# A nanobody on the helix and strand of an acylphosphatase

The starting nanobody sat across a helix and a neighboring strand of its target, an acylphosphatase from Pancrustacea. All structures and binding outcomes here were computed, and none was measured in an assay.

Target sequence: MGVDDAHQIVSVEFEVYGHVQGVYFTKYCRDRAMELGLGGWVKNSKRGTIVGKVQGTKDQVENMVNWLSRTGSPGSKIERCELRDFEYLARQDFRGFSIRF

Starting nanobody: QVQLVESGGGLVQPGGSLRLSCAASGFDLRKSTMTWVRQAPGKGPEWIATINPFGRAYYADSTKGRFTISRDNAKNTLYLQMTSLKPEDTALYYCARRLTFTPDDLYFDYRGPGTQVTVSS

The predicted pose of the binder on its target:
């Protein structure tokens, strides 16, 4: 199995900076993740950022990270999206995608 | 400890080719967003190319079609293959590891010291 296989399962943590809280970002994030068939979670952080973890096929996780980095919710102003702890998994840890508080 | 060490620079004639290498240690290059940046004397840094953990590559318009970013995960090494080199490509080239996903910003946490490329007849 090649390390760049688009159907490989991957996991990544994200943190989105900018004017991103109070604009329904977590709701749109969950909806988008579910549309893409991804598992994980998202929440508003104490730092004023949006943080979370997303897992699924490499192609769809990439699609999600592009949304987190460029689009976000209506009314949001994304300054940057940081990624951490990128990993290859044999299987997802999450069956769905949830908003945490 | 993270280290990035570039090599492969040198003097080359216009139209020539060169491959730069960036040996990474202290982290898994495959799991990171990696970027090549160049800086000519008296100018600000210029983004050249990025490869993300998803394997997607992005290129600056100034070098698109002439430069190719790639990596060898077994050697933990990043490459920049340069062809059709021009005098305006003369610069210090360095690789960098980035936290941000955006391909063309210059926000990075580690960079190498760079390798000089000089294109002159």
């Amino acid at each position: 199995m090649g390390v760049d296989d688009a159907h490989q399962i991957v996991s990544v943590e994200f943190e989105v900076y900018g004017h991103v809280q109070g604009v329904y970002f977590t709701k749109y994030c969950r909806d988008r993740a579910m549309e893409l068939g991804l598992g994980g979670w998202v929440k508003n952080s104490k730092r004023g950022t949006i943080v979370g973890k997303v897992q699924g096929t490499k192609d769809q996780v990439e699609n999600m990270v592009n949304w987190l980095s460029r689009t976000g919710s209506p009314g949001s102003k994304i300054e940057r999206c940081e990624l951490r702890d990128f990993e290859y998994l044999a299987r997802q840890d999450f069956r769905g995608f949830s908003i945490r508080f | 400890q993270v280290q990035l060490v570039e090599s492969g620079g040198g003097l080359v004639q216009p139209g020539g080719s060169l491959r730069l290498s960036c040996a990474a240690s202290g982290f898994d290059l495959r799991k990171s967003t990696m970027t090549w940046v160049r800086q000519a004397p008296g100018k600000g840094p210029e983004w050249i190319a990025t490869i993300n953990p998803f394997g997607r590559a992005y290129y600056a318009d100034s070098t698109k079609g002439r430069f190719t970013i790639s990596r060898d995960n077994a050697k933990n090494t990043l490459y920049l293959q340069m062809t059709s080199l021009k005098p305006e490509d003369t610069a210090l080239y360095y690789c960098a590891r980035r936290l941000t996903f955006t391909p063309d910003d210059l926000y990075f946490d580690y960079r190498g010291p760079g390798t000089q490329v000089t294109v002159s007849s």

The binder's CDR3 ran along the strand, its Leu99 and Phe101 making backbone hydrogen bonds to target Leu83 and Cys81. CDR2 faced the helix around target Glu62, while CDR1 met target Phe86, Glu87 and Tyr88. Each step modified the current lead, the best design so far, and its substitutions were kept only where stated.

## Along the helix and strand

Step 1 combined K31R and F101D. Binder Lys31 had touched target Phe86 and formed a salt bridge with Glu87, while binder Phe101 lay against target Val65, Asn66 and Leu83. In this binder, the pair was predicted to reduce binding sharply. Arg31 lost the salt bridge, and Asp101 lost Asn66 but kept its backbone bond. A carboxylate beside valine and leucine probably paid heavily for shedding water.

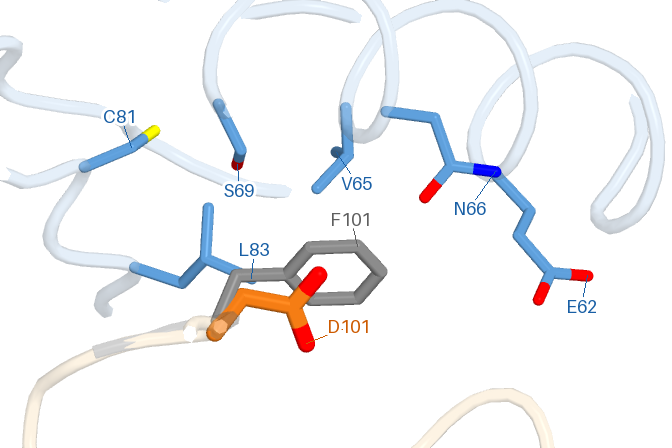
F101D near target Val65, Asn66 and Leu83, with the old side chain gray, the new one orange and target residues blue. Throughout, dashed lines are the polar contacts of just the one model drawn; a bond that most other predictions lack is treated as absent in the text.

Step 2 made N52H and R56T beside target Glu62, which binder Asn52 grazed and Arg56 held in a salt bridge. The variant was expected to bind less avidly than the current lead. His52 remained marginal, and Thr56 hydrogen-bonded to Glu62. These contacts did not establish which substitution was costly.

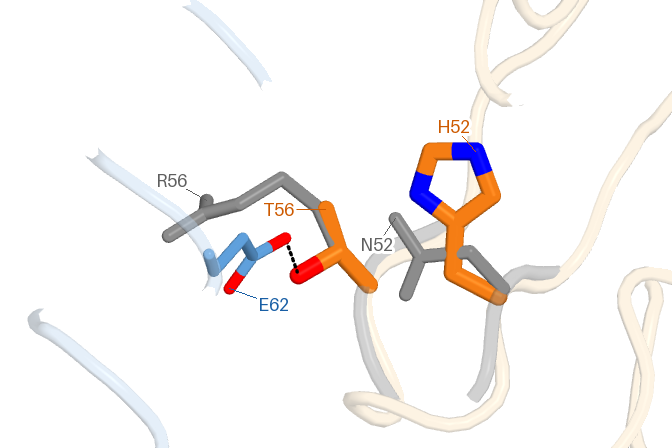
R56T and N52H beside target Glu62.

Step 3 introduced T100L, F101M and Y107N, replacing the binder's ring on the helix and two residues touching target Arg80. With these made, the binder was predicted to bind worse. Leu100 only brushed the strand, Met101 and Asn107 had no lasting contacts, and binder Leu99 lost target Glu82. Flexible methionine may have seated the loop less well than a ring.

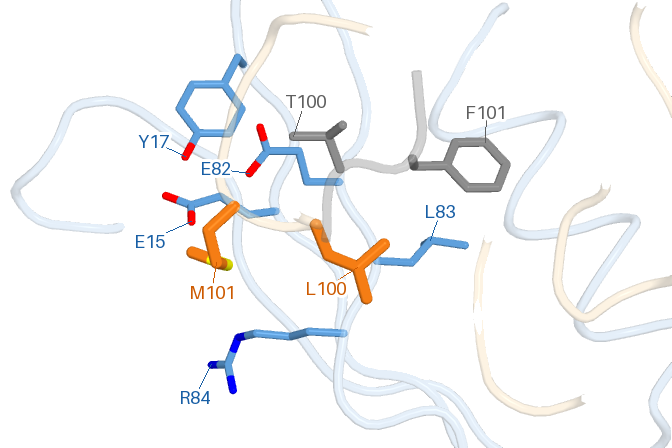
F101M and T100L near target Glu82, Leu83 and Arg84, with the old binder overlaid on the new pose.

Step 4 paired R30L with T100I, where the old side chains met target Tyr88 and Arg80, respectively. The model indicated a weaker interface. Ile100 kept Arg80 and binder Lys31 added contact with target Glu87, but Leu30 scarcely reached Tyr88. Arginine's long, flat-ended side chain may have suited that ring better.

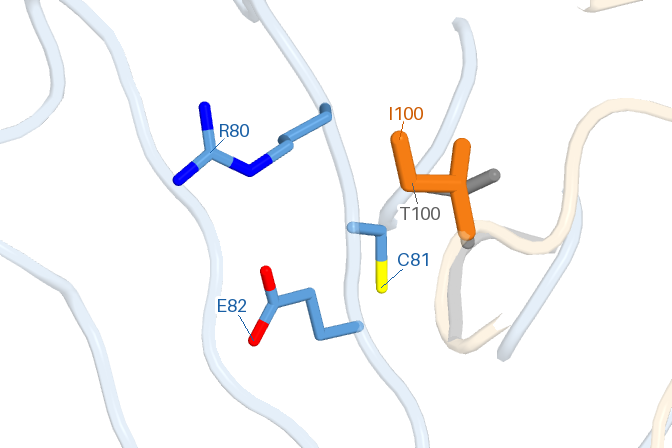
T100I beside target Arg80, Cys81 and Glu82.

Step 5 combined P53L, F54Y and T100Q. Binder Pro53 had touched target Phe86, Phe54 had nestled among target Lys58, Val61, Glu62 and Phe86, and Thr100 had met target Arg80. Together, the substitutions greatly reduced predicted binding. No reliable pose emerged, so a reshaped or crowded CDR2 was only a guess at the cause.

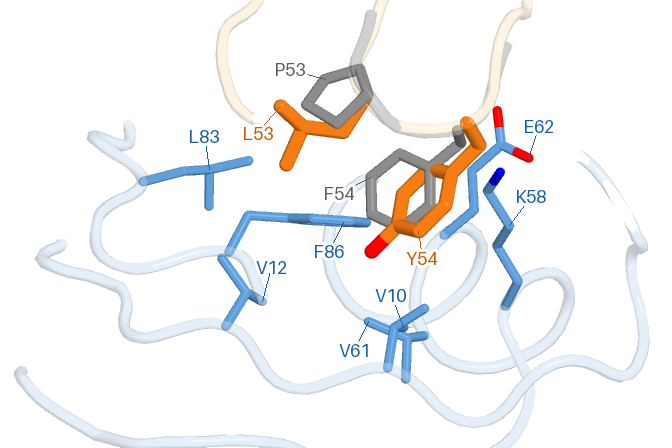
F54Y and P53L overlaid on the earlier pose, near target Val61, Glu62 and Phe86.

Step 6 made T100V and F101Y, at the binder's contacts with target Arg80 and with Val65, Asn66 and Leu83. The variant was expected to bind more avidly and became the current lead. Val100 kept Arg80, while Tyr101 preserved the ring's contacts and backbone bond and added a hydrogen bond to Asn66. That addition plausibly helped, although valine's share was not isolated.

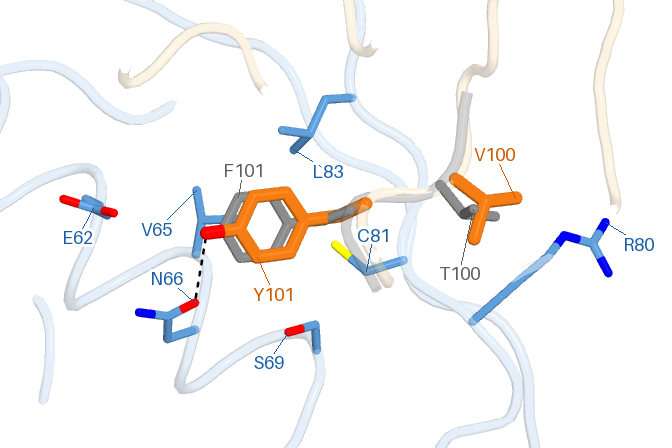
F101Y and T100V near target Val65, Asn66, Arg80 and Leu83.

## The strand and the flanking contacts

Step 7 introduced R56G and L99Y. Binder Arg56 had paired with target Glu62, while Leu99 lay against target Glu82 and Arg84 and bonded to Leu83's backbone. With both made, predicted binding was far worse. The pose shifted, Gly56 disengaged, and Tyr99 merely grazed Glu82, without the backbone bond. The bulky ring may have disturbed the strand pairing.

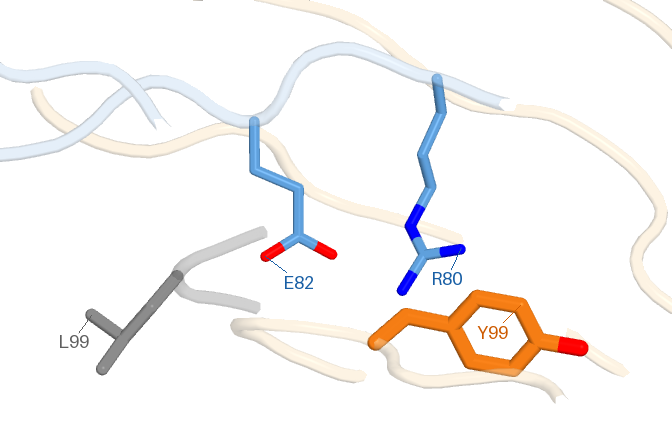
L99Y near target Arg80 and Glu82, with the old binder overlaid on the new pose.

Step 8 placed two acids, V100E and Y107D, near target Arg80, which binder Val100 touched and Tyr107 now only brushed. The model indicated a much weaker interface. Glu100 touched Arg80 without forming a salt bridge, Asp107 found no stable partner, and binder Leu99 lost target Arg84. Nearby target acids, Glu79 and Glu82, may have made position 100 unfavorable for negative charge.

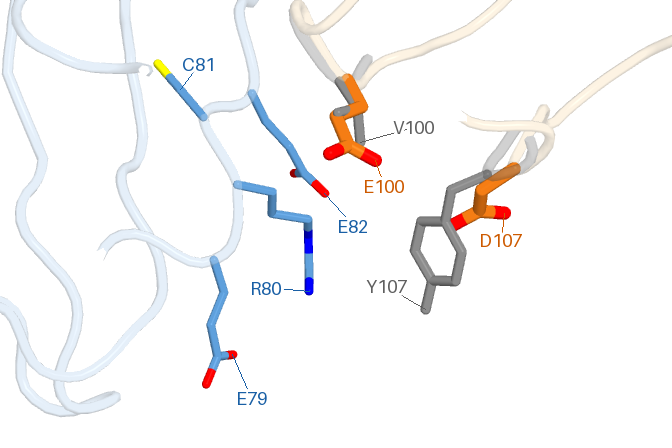
V100E and Y107D near target Glu79, Arg80 and Glu82.

Step 9 combined K31L and V100Y, replacing the binder's lysine at target Phe86 and Glu87 and its valine at target Arg80. In this binder, the pair cut predicted binding severely. The complex could not be placed with confidence, leaving no contacts to explain why. Tyrosine may have been too large for position 100.

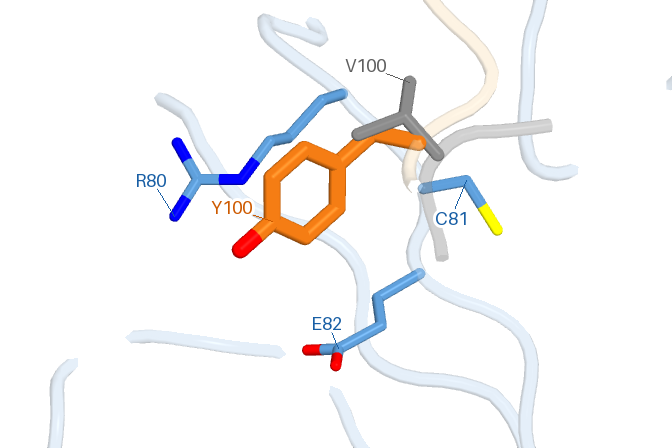
V100Y beside target Arg80, Cys81 and Glu82.

## The helix face

Step 10 made F54G and Y101W. Binder Phe54 had touched target Lys58, Val61, Glu62, Val65 and Phe86, and Tyr101 had hydrogen-bonded to target Asn66. The variant was expected to bind far less avidly than the current lead. Its pose was uncertain. Glycine presumably left a hydrophobic patch uncovered, while tryptophan may have fitted the tyrosine site poorly.

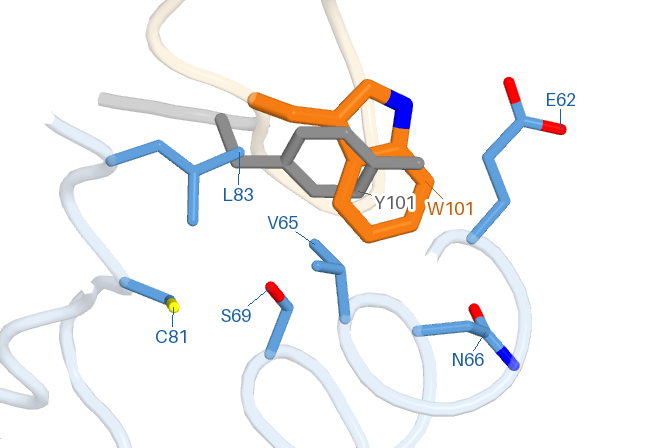
Y101W near target Val65, Asn66 and Leu83.

Step 11 introduced K31W and F54W, replacing the binder's lysine at target Glu87 and its ring between the helix and target Phe86. With both tryptophans in place, the binder was predicted to bind far worse. Trp31 touched target Phe86 and Tyr88, and Trp54 added target Leu83 and a bond to Lys58's backbone. Binder Tyr101 gained a hydrogen bond to target Glu62, while Leu99 lost target Arg84. The contacts did not readily explain so large a decline.

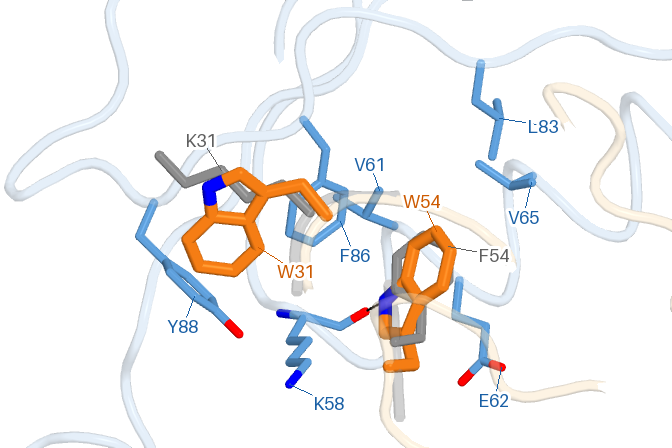
F54W and K31W near target Lys58, Leu83, Phe86 and Tyr88.

Step 12 paired F54Y with Y101R, changing both binder rings that touched target Val65. The modelled interface weakened greatly. In a different pose, Tyr54 lay near target His7, Ile9 and Thr57, while Arg101 formed a salt bridge with target Glu35 beside the like-charged Arg32. The original hydrophobic site probably disfavored this more polar pair.

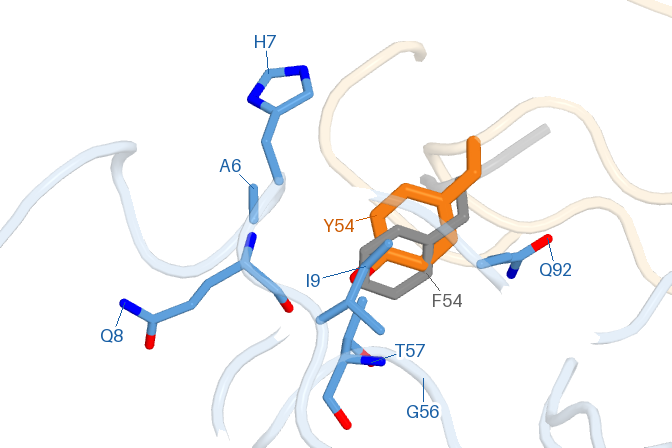
F54Y near target His7, Ile9 and Thr57, with the old binder overlaid on the new pose.

Step 13 made R56S and Y107F, at the binder's salt bridge to target Glu62 and its glancing contact with target Arg80. Predicted binding was essentially unaltered, and the current lead stayed. Binder Ser56 and Asn52 both hydrogen-bonded to Glu62, perhaps compensating for the salt bridge, while Phe107 had no lasting contact.

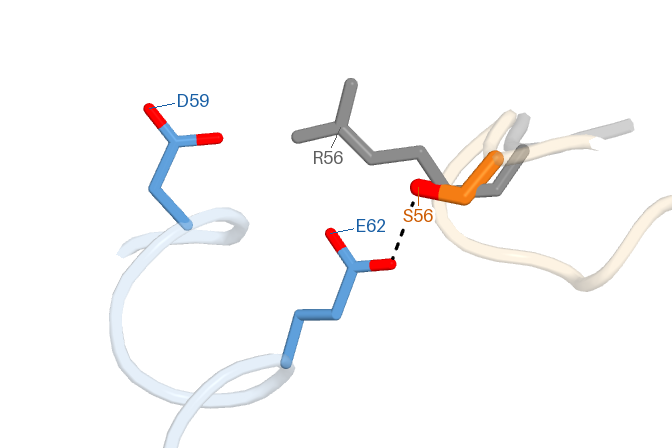
R56S near target Asp59 and Glu62.

## CDR1 and the neighboring loops

Step 14 combined K31L and Y107D. Binder Lys31 had met target Phe86 and Glu87, and Tyr107 had skimmed target Arg80. The variant was expected to bind more avidly and became the current lead. Leu31 lay against target Phe86 and Tyr88, while Asp107 had no stable contact. Trading an exposed salt bridge for hydrophobic contact probably helped. Both substitutions had appeared in steps 8 or 9, which pointed to position 100 as the likelier problem there.

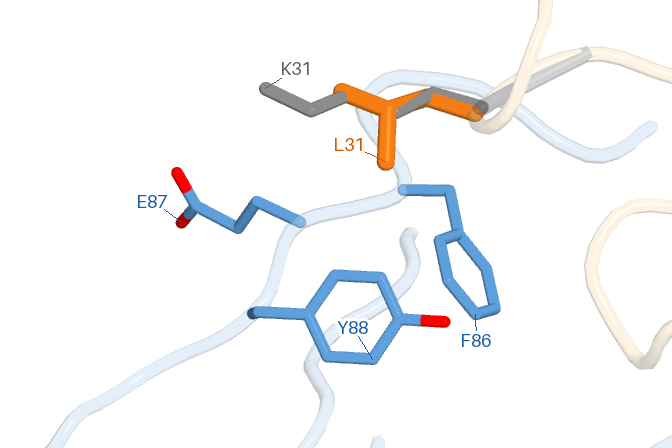
K31L beside target Phe86, Glu87 and Tyr88.

Step 15 introduced L31K, F54L and Y101L. Binder Leu31 had touched target Phe86 and Tyr88, and the binder's two rings had covered the helix, with Tyr101 now reaching target Ser69. With these made, predicted binding was far worse. No dependable pose remained. Leucine, though hydrophobic, may have lacked the rings' broad surface, and restoring lysine may have added to the loss.

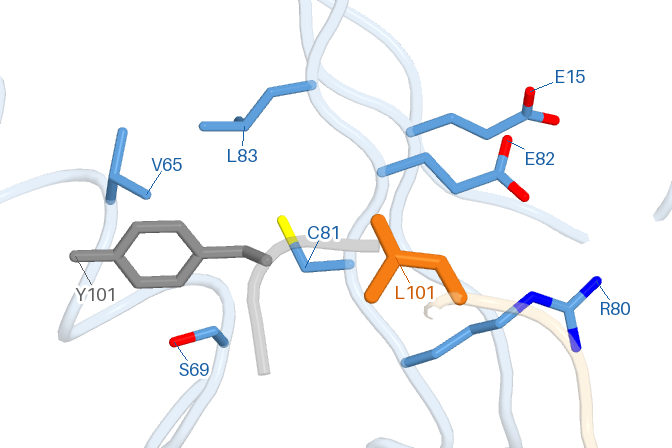
Y101L overlaid on the earlier pose, near target Val65, Ser69 and Leu83.

Step 16 made F54H and Y101N, replacing the same binder rings at target Val61, Val65 and Asn66. The model indicated a much weaker interface and could not settle on a pose. Smaller polar side chains probably covered the valines poorly.

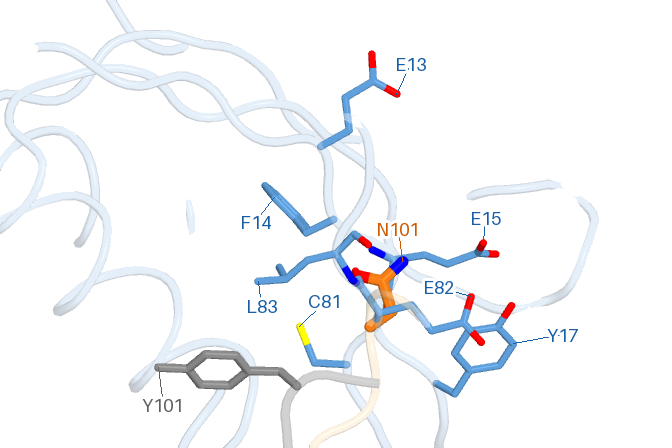
Y101N overlaid on the earlier pose, near target Cys81, Glu82 and Leu83.

Step 17 combined L29V, T33Q and T102D, at binder positions lacking any persistent target contact. In this binder, they boosted predicted binding, and all were kept. Gln33 rested against target Leu83, Asp102 grazed target Ser69, and Val29 remained uninvolved. Glutamine's longer reach may have extended the interface, although effects on loop shape were also possible.

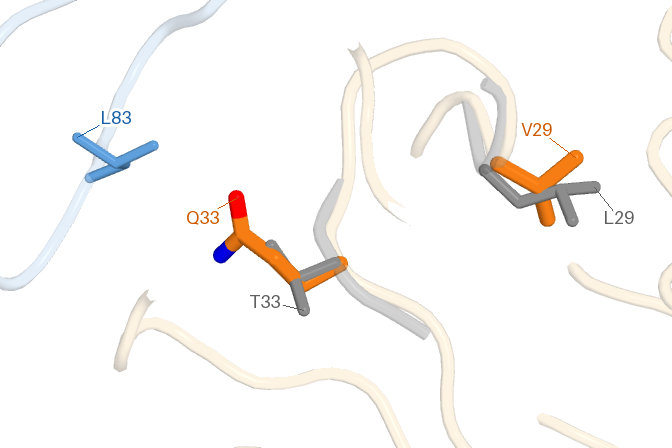
T33Q and L29V with target Leu83.

## The whole interface

Step 17 gave the best design overall, carrying L29V, K31L, T33Q, T100V, F101Y, T102D and Y107D. It was predicted to bind far better than the starting nanobody, with a confidently modelled interface.

Final nanobody: QVQLVESGGGLVQPGGSLRLSCAASGFDVRLSQMTWVRQAPGKGPEWIATINPFGRAYYADSTKGRFTISRDNAKNTLYLQMTSLKPEDTALYYCARRLVYDPDDLDFDYRGPGTQVTVSS

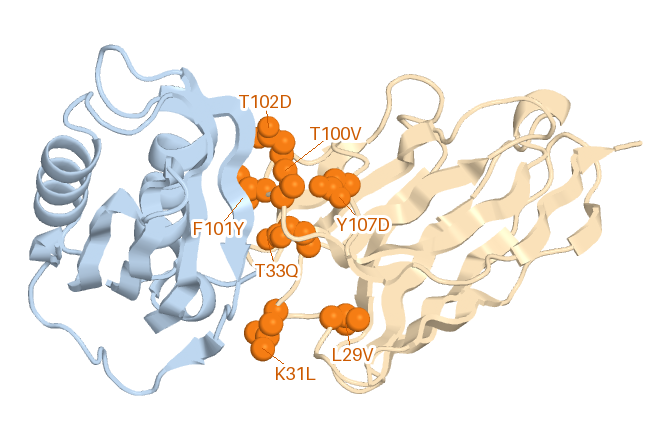
The final complex, with the target pale blue, the binder pale orange and side chains that differ from the start as orange spheres.

The predictions favored two binder rings on the helix: phenylalanine at 54, against target Val61, Val65 and Phe86, and tyrosine at 101, hydrogen-bonded to target Asn66. Along the strand, they favored binder Leu99 and a compact Val100, with backbone bonds to target Leu83 and Cys81 preserved. Around this core, binder Arg30, Leu31 and Pro53 covered target Phe86 and Tyr88, and binder Gln33 reached target Leu83. Target Glu62 accepted either a salt bridge or a pair of hydrogen-bonding partners.

The predictions disfavored variants that replaced Phe54, put tryptophan or a nonaromatic residue at 101, or added bulk or charge at 99 or 100. Because substitutions always came in groups, each of these preferences remained an inference.